Q: The target is a NUDIX domain-containing protein from Actinomycetes.

Target sequence: MAAVLRVERRRSWSYVTELPRHSVSVTGVVFGHDRRVLAIRRSDDDRWVPPGGVLELDETPEEGVVREVYEETGLYVKPEVLVGVYKNMRLHVVSLAFRCHVVAGQQHTTTPEARQVEWFSIDDAQRLMPEARAIRVMDALRDDGPFVRVHDGSDLL

Starting minibinder: SSMKYLLRFIAKKIEKYGSGYEINFVPTDDEEEIKFQKRLREEIEKLKEEFRRSRGGKGSKKKKR

Modelled complex:
Amino acid sequence: MAAVLRVERRRSWSYVTELPRHSVSVTGVVFGHDRRVLAIRRSDDDRWVPPGGVLELDETPEEGVVREVYEETGLYVKPEVLVGVYKNMRLHVVSLAFRCHVVAGQQHTTTPEARQVEWFSIDDAQRLMPEARAIRVMDALRDDGPFVRVHDGSDLL
Amino acid sequence: SSMKYLLRFIAKKIEKYGSGYEINFVPTDDEEEIKFQKRLREEIEKLKEEFRRSRGGKGSKKKKR
């Protein structure tokens, strides 16, 4: 019985391996005083981005935002609202971005994941972040969300 | 609410670092944020007390030396 079922499942298995796969990540768009936004300089590619990372299987999206912002910056944040959904069409990553504010913690100057942690003006975020990341900050300032956007990792498509 | 997500994460920190783990709240004069921080502090204290009870419930006299 088991051996025959394994052969039958092997043929079914081949059919199942064609299912699409996506990774899910979260982004925390964290505002502070004077309309500044939290930015990290990623250790792996040196780019300026809002804090964020891969969503764990046992987390809700908001739990993931709280964890990732803390791990990367030392700050505890309160997620307020979904800003939008941002799909990297090249890497097949879907990011859920949340507008947040700081409740507690002490900002680290660096962490293993973030070479630098800084508060940017909105203008600096637009100049220094890749377009696909800066748009999340701009979207978080609007009242007519949430937004659905697609990008190639750097630029909106 | 947002409080549940924060508390779940903070509980992990208490489990790892003990009930002496301190959290520095951002000063605020916003009345709704003050209320939120007050409730969050109260819940954190409950988590610390639960941690102390579970550790004390193990009843090891050797830890008193």
């Amino acid at each position: 019985m088991a051996a025959v079922l394994r052969v039958e499942r092997r043929r079914s298995w081949s059919y199942v391996t064609e299912l699409p796969r996506h990774s899910v990540s979260v982004t925390g768009v964290v505002f502070g005083h004077d309309r500044r936004v939290l930015a990290i300089r990623r250790s792996d590619d040196d780019r300026w981005v809002p804090p964020g990372g891969v969503l764990e299987l046992d987390e809700t999206p908001e739990e993931g935002v709280v964890r990732e912002v803390y791990e990367e910056t030392g700050l505890y944040v309160k997620p307020e609202v979904l800003v939008g959904v941002y799909k990297n069409m090249r890497l097949h990553v879907v990011s859920l971005a949340f507008r947040c504010h700081v409740v507690a913690g002490q900002q680290h100057t660096t962490t293993p994941e973030a070479r630098q942690v800084e508060w940017f003006s909105i203008d600096d975020a637009q100049r220094l972040m890749p377009e696909a990341r800066a748009i999340r900050v701009m979207d978080a300032l609007r009242d007519d969300g949430p937004f659905v956007r697609v990008h190639d990792g750097s630029d909106l498509l | 609410s947002s409080m549940k997500y924060l508390l779940r994460f903070i509980a992990k920190k208490i489990e790892k670092y003990g009930s002496g783990y301190e959290i520095n709240f951002v000063p605020t004069d916003d009345e709704e944020e003050i209320k939120f921080q007050k409730r969050l502090r109260e819940e954190i204290e409950k988590l610390k007390e639960e941690f102390r009870r579970s550790r004390g419930g193990k009843g090891s006299k050797k830890k008193k030396r």

A: All structures and binding outcomes here are computed predictions, with no experimental measurement behind them.

Q: Take p.Tyr5Thr in the binder's first helix. On predicted binding, keep or toss?

A: Keep; predicted binding improves, and this mutant becomes the current lead. Tyr5 lies against the target's Glu62 and Glu63. Threonine retains those contacts and adds the target's Val66, which binder Leu6 now reaches too. The smaller side chain may let the helix settle closer.

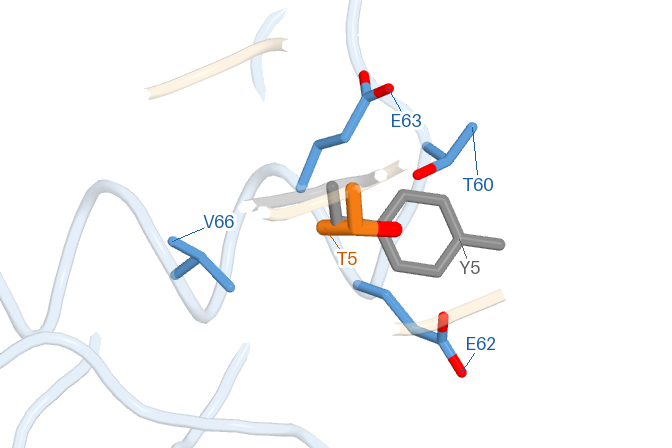
Binder p.Tyr5Thr, old side chain gray and new orange, with target Glu62, Glu63 and Val66 in blue. The close-ups each come from a single predicted structure, whose polar contacts are dashed; the description keeps to bonds found in a majority of the models.

Q: Would ordering p.Leu6Ile with p.Lys13Met give me a better binder than I have now?

A: No, a far worse one is predicted. Binder position 6 trades the target's Val66 and Tyr76 for Lys78, while position 13 stays against the target's Tyr70. The lost hydrophobic contacts are a plausible cause, but this pair cannot separate the substitutions.

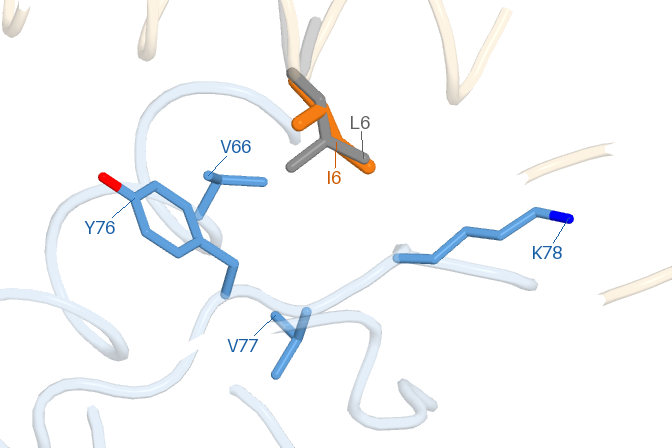
Binder p.Leu6Ile with target Val66, Tyr76 and Lys78.

Q: Would p.Lys13Met alone tighten or loosen the grip?

A: Neither, by prediction. Lysine and methionine both offer a long, flexible chain to the target's Tyr70, and the charge seems dispensable. That casts suspicion on Ile6 in the previous mutant.

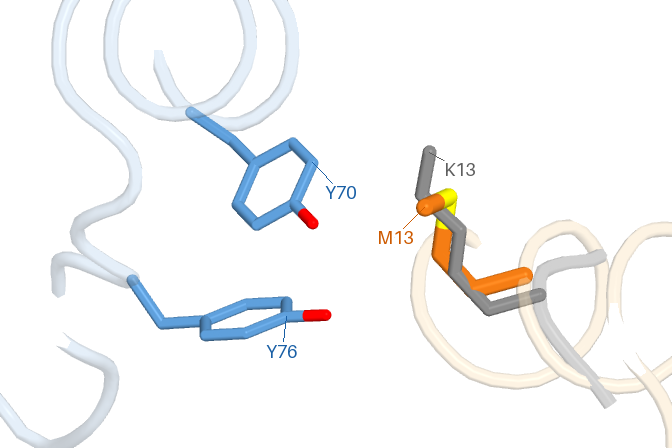
Binder p.Lys13Met with target Tyr70 and Tyr76.

Q: If we swap in p.Lys13Met and p.Lys35Ala, does the binder hold on any differently?

A: Not really; the modelled hold is much as before. Met13 again meets the target's Tyr70, and binder Arg8 adds contact with the target's Glu63. Position 35, in the binder's second helix, has no lasting contact as either residue.

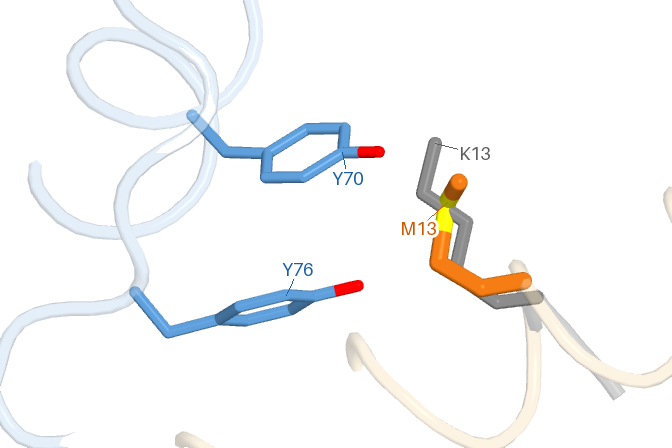
Binder p.Lys13Met beside target Tyr70 and Tyr76.

Q: What about p.Leu6Ile with p.Phe9Thr: keep or toss?

A: Toss; predicted binding worsens. Binder Phe9 spans the target's Val66, Arg67, Tyr70 and Tyr76, whereas threonine reaches only the tyrosines. Ile6 keeps the target's Val66 but exchanges Tyr76 for Lys78. Binder Arg8 gains a salt bridge and hydrogen bond to the target's Asp58, and binder Val26 loses the target's Ala104. Neither substitution can be singled out.

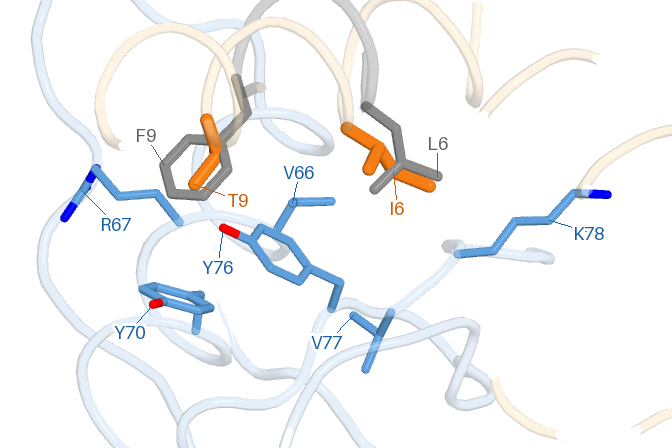
Binder p.Phe9Thr and p.Leu6Ile with target Val66, Arg67, Tyr70, Tyr76 and Lys78.

Q: Would ordering p.Leu6Ile by itself give me a better binder?

A: No, it is predicted to be far worse. Leucine rests on the target's Val66 and Tyr76, but isoleucine only grazes Val66, Val77 and Val103. Binder Thr5, Phe9 and Val26 also lose the target's Glu62, Tyr70 and Ala104, respectively. Isoleucine branches nearer the backbone, which may unseat the helix in this particular design.

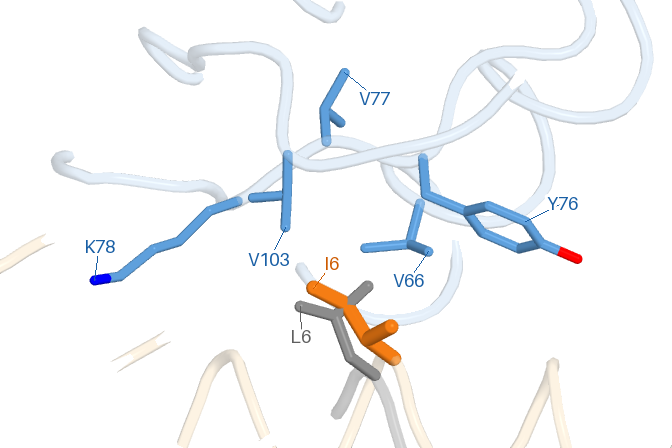
Binder p.Leu6Ile with target Val66, Tyr76, Val77 and Val103.

Q: Would p.Ser1Asn, p.Thr5Lys and p.Val26Arg together tighten or loosen the grip?

A: Loosen it greatly, by prediction, leaving no reliable placement from which to read new contacts. In the current lead, Ser1 brushes the target's Glu62, and Thr5 meets Glu62, Glu63 and Val66. Binder Val26, in a loop, lies along the target's Val102, Val103 and Ala104, pairing backbones with Val103. Long, charged side chains may fit these spots poorly, though the cause is not isolated.

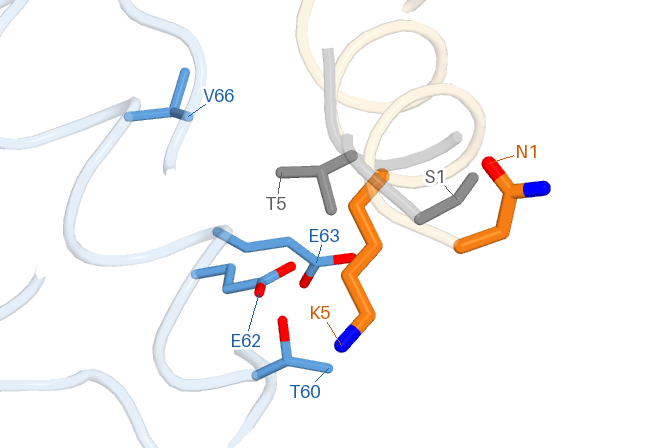
Binder p.Thr5Lys and p.Ser1Asn, laid onto the earlier design's pose, with target Glu62, Glu63 and Val66.

Q: If we swap in p.Phe9Thr and p.Lys13Met, does the hold change?

A: Yes, it is predicted to hold better, and this becomes the current lead. Binder position 9 gives up the target's Val66 and Arg67 but keeps Tyr70 and Tyr76, and Met13 stays on Tyr70. Binder Arg8 gains a salt bridge to the target's Asp58 and a hydrogen bond to its backbone. Meanwhile, binder Ser2 loses its hydrogen bond to the target's Pro79, and binder Val26 and Phe36 lose the target's Ala104 and Val103, respectively.

Since Met13 alone makes little difference, Thr9 is the likelier contributor, perhaps by letting Arg8 reach Asp58. That bridge also forms in the poorer mutant pairing Thr9 with Ile6, so it guarantees nothing.

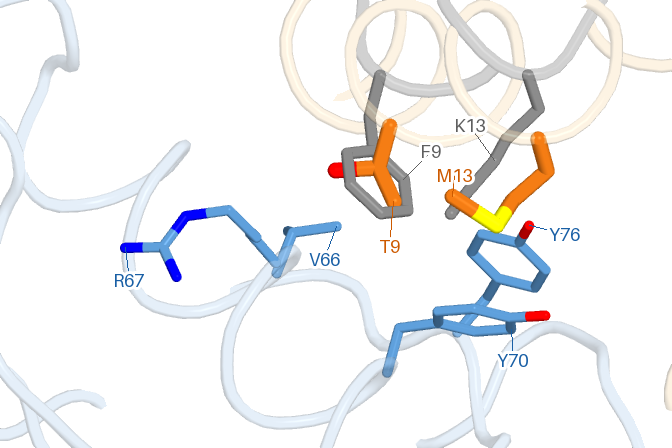
Binder p.Phe9Thr and p.Lys13Met with target Val66, Arg67, Tyr70 and Tyr76.

Q: Keep or toss p.Ser1Asn, p.Ile23Val and p.Lys64Leu as a set?

A: Keep; predicted binding improves, and all three enter the current lead. Ile23, in the binder's loop, rests on the target's Tyr76, while the shorter valine only skims Tyr76 and Ala104. Binder positions 1 and 64 make no lasting contact before or after. The contacts do not explain the gain.

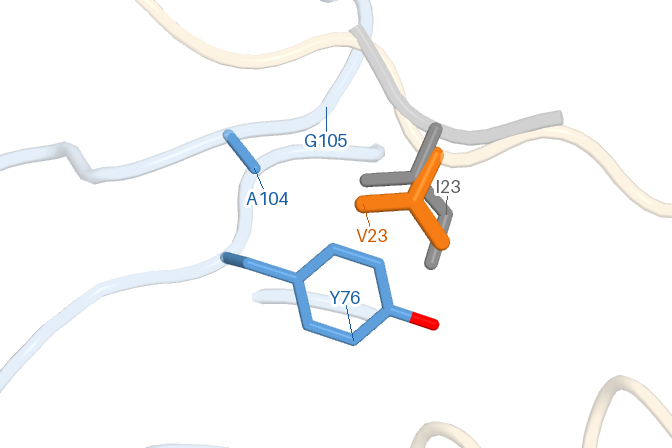
Binder p.Ile23Val with target Tyr76, Ala104 and Gly105.

Q: Would ordering p.Arg8Trp, p.Ile10Glu and p.Phe36Tyr together give me a better binder?

A: No, a far worse one is predicted, with no dependable binding arrangement. In the current lead, Arg8 forms salt bridges with the target's Asp58, Glu59 and Glu63, Ile10 touches the target's Tyr76, and Phe36 lies against its Lys78. Removing the positive charge, putting an acid at a hydrophobic contact and adding a hydroxyl could each contribute.

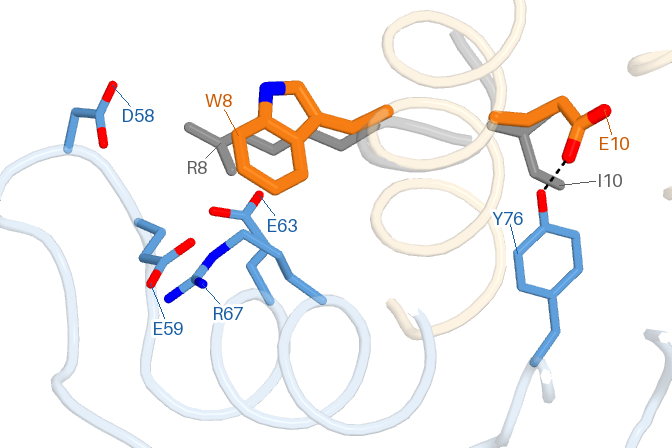
Binder p.Arg8Trp and p.Ile10Glu with target Asp58, Glu59, Glu63 and Tyr76.

Q: Would p.Leu6Ile with p.Lys35Ala tighten or loosen the grip?

A: Neither, according to the prediction. Binder position 6 keeps the target's Val66 and trades Tyr76 for Lys78, while position 35 still makes no lasting contact. The earlier cost of isoleucine seems to depend on the surrounding sequence.

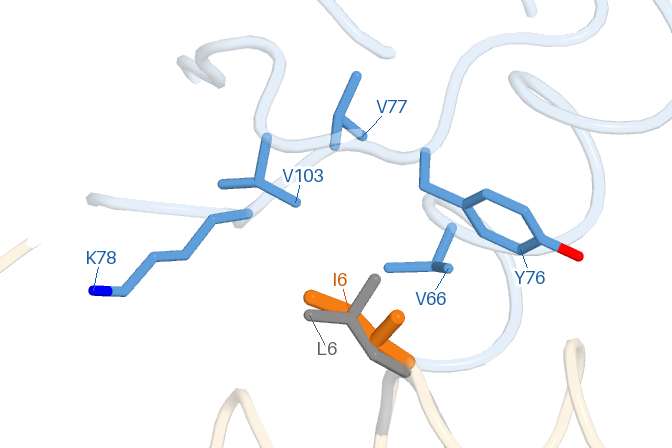
Binder p.Leu6Ile near target Val66, Tyr76 and Lys78.

Q: If we swap in p.Leu6Ile, p.Glu22Lys and p.Asp29Glu, is the hold any different?

A: Not really; it is modelled as about the same. Ile6 preserves leucine's contacts with the target's Val66 and Tyr76 and adds Lys78. Binder loop positions 22 and 29 do not engage the target in either form.

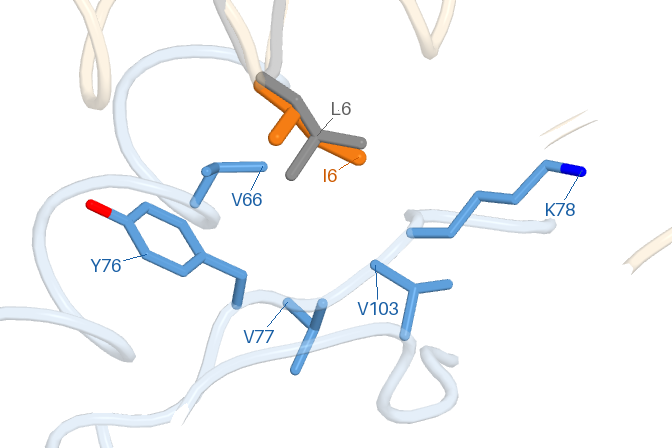
Binder p.Leu6Ile beside target Val66, Tyr76 and Lys78.

Q: And p.Glu22Lys, p.Arg53Lys and p.Gly59Lys: keep or toss?

A: Either; predicted binding is essentially unaffected, so the current lead stays. These sites, in the binder's loop, second helix and tail, lack persistent target contacts before and after. The added positive charge apparently finds no partner.

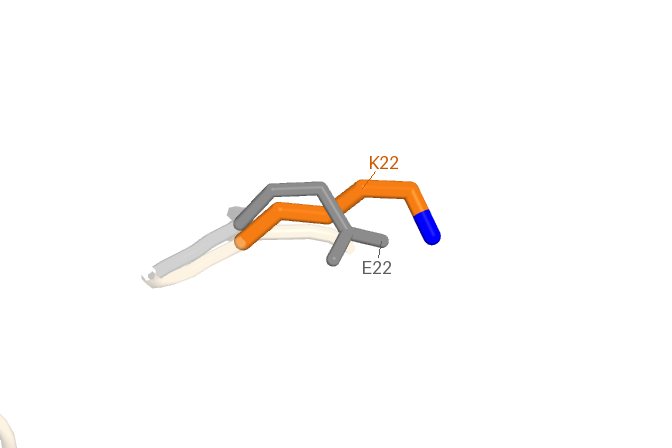
Binder p.Glu22Lys, with no target residue close enough to draw.

Q: Would ordering p.Leu6Ile alone on the current lead give me a better binder?

A: No, an equivalent one is predicted. Isoleucine keeps the target's Val66 and Tyr76 and also reaches Lys78. The same substitution is very costly in the earlier design with Phe9. Replacing that bulky ring may leave room to adjust, although other positions have changed too.

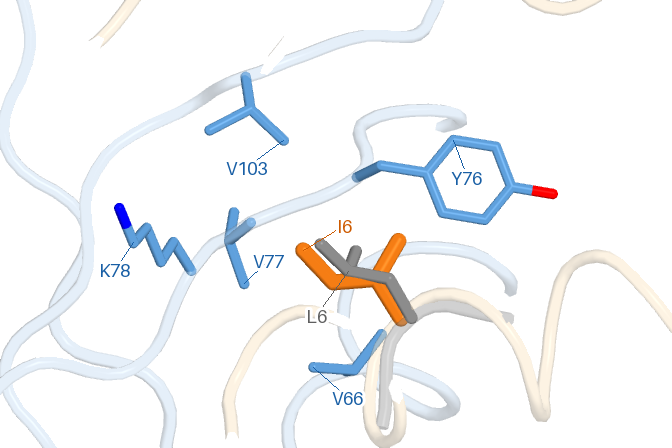
Binder p.Leu6Ile among target Val66, Tyr76 and Lys78.

Q: Would p.Ile44Thr tighten or loosen the grip?

A: Loosen it, by prediction. Neither residue at this site in the binder's second helix has a lasting target contact. Binder Leu6 even gains contact with the target's Val103, and binder Gln37 hydrogen-bonds to that residue's backbone. The interface does not explain the loss; a more polar side chain might disturb the binder's own fold.

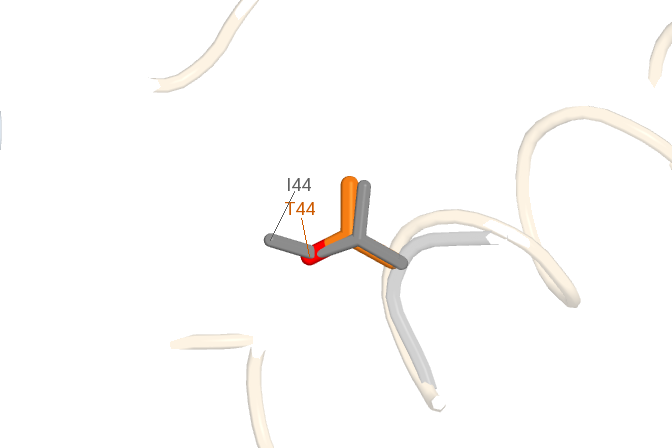
Binder p.Ile44Thr, with no target residue near enough to show.

Q: If we swap in p.Arg8Trp, p.Ile10Val and p.Phe25Tyr, does it hold differently?

A: Yes, the predicted hold weakens. Trp8 touches the target's Asp58, Glu59 and Glu63 and hydrogen-bonds to Glu59, but cannot replace arginine's salt bridges. Val10 keeps the target's Tyr76. Binder Phe25 rests on the target's Ala104, whereas tyrosine only brushes Val103 and Ala104. Binder Leu6 and Gln37 gain contacts with the target's Val103. The lost charge pairing may matter, but it is not isolated.

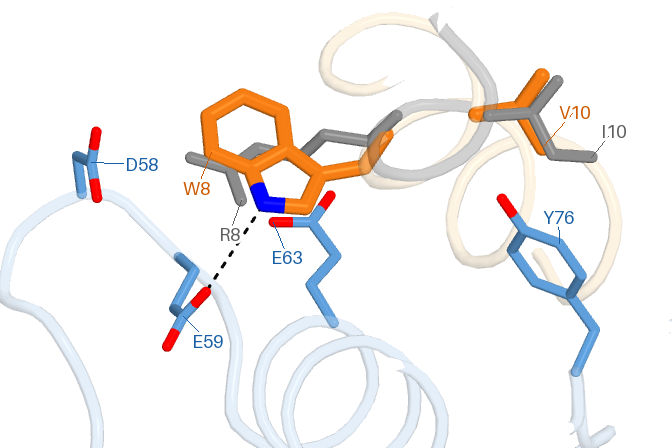
Binder p.Arg8Trp and p.Ile10Val with target Asp58, Glu59, Glu63 and Tyr76.

Q: Keep or toss p.Leu6Ile with p.Phe36Tyr?

A: Toss; predicted binding worsens sharply. Ile6 keeps the target's Tyr76 but loses Val66, and Tyr36 adds the target's Val103 to its Lys78 contact. Binder Arg8 loses its hydrogen bond to the target's Asp58, and binder Glu33 loses its salt bridge to the target's Lys78. Since this lead tolerates Ile6 alone, the new hydroxyl at 36 is suspect, by itself or in combination.

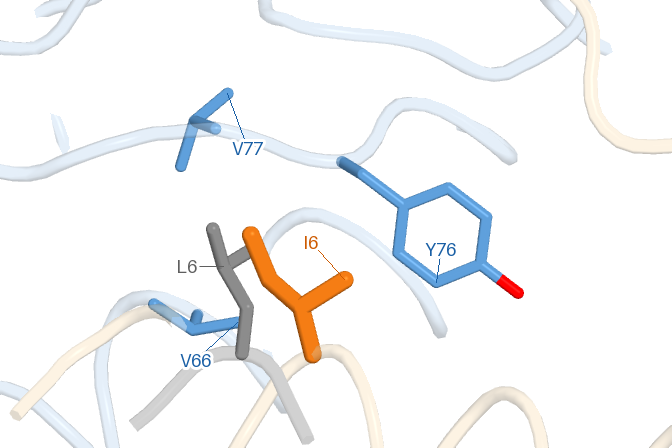
Binder p.Leu6Ile with target Val66, Tyr76 and Val77.

Q: Would ordering p.Phe25Tyr alone give me a better binder?

A: No, a worse one is predicted. The binder's contact with the target's Ala104 fades to a light touch on Val103 and Ala104, although binder Leu6 gains Val103. The hydroxyl may suit this nonpolar patch poorly. This substitution could also account for the loss when it accompanies Trp8 and Val10.

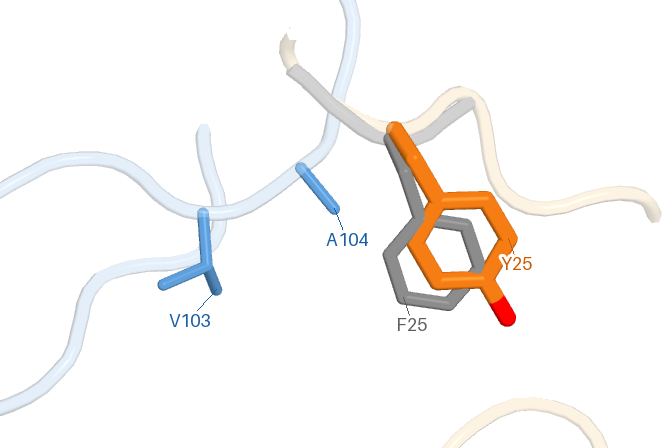
Binder p.Phe25Tyr with target Val103 and Ala104.

Q: Would p.Lys58Asn tighten or loosen the grip?

A: Neither, as modelled, so the current lead stays. This position in the binder's tail has no lasting target contact as lysine or asparagine.

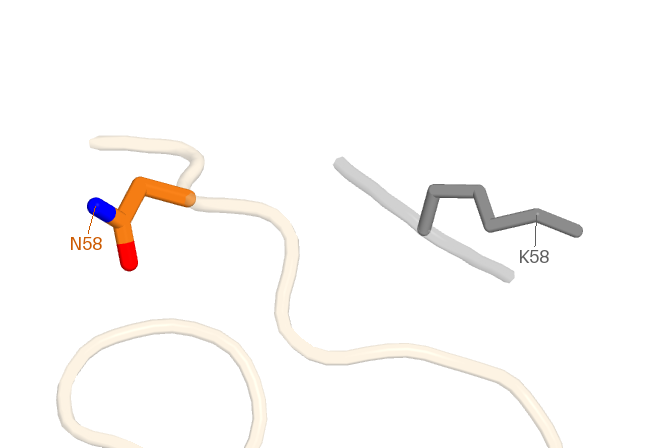
Binder p.Lys58Asn, with the old binder laid onto the new pose and no target residue close enough to draw.

Q: Which design comes out best overall?

A: The one carrying p.Ser1Asn, p.Tyr5Thr, p.Phe9Thr, p.Lys13Met, p.Ile23Val and p.Lys64Leu. It is predicted to bind far better than the start, with a confidently modelled interface.

Its sequence: NSMKTLLRTIAKMIEKYGSGYEVNFVPTDDEEEIKFQKRLREEIEKLKEEFRRSRGGKGSKKKLR

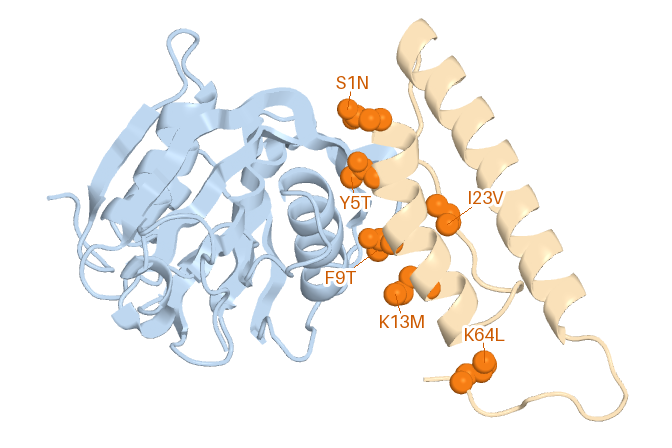
The whole final complex, target pale blue and binder pale orange, with side chains that differ from the start as orange spheres.

Q: What does this target want from a binder?

A: The predictions favor a first helix with small threonines at binder positions 5 and 9 and hydrophobic residues at 6 and 10, together covering the target's Val66, Tyr70 and Tyr76. Leucine is the safer choice at 6, since isoleucine depends on context. Position 13 accepts lysine or methionine against the target's Tyr70. Arg8 complements the target's acidic Asp58, Glu59 and Glu63, though its contribution is never isolated.

In the binder's loop, Tyr21 hydrogen-bonds to the target's Tyr70 and Tyr76, Phe25 covers its Ala104, and Asn24 and Val26 pair backbones with its Gly105 and Val103. From the second helix, Glu33 and Phe36 meet the target's Lys78, with Glu33 also bonding to its His101.

The predictions argue against tyrosine at binder position 25 and threonine at 44. Less certainly, because they appear only in combinations, they disfavor tyrosine at 36, tryptophan at 8 and charged residues at 5, 10 or 26. They favor compact helix contacts, a positive charge facing the acidic patch and nonpolar side chains along the target's Val102 to Ala104.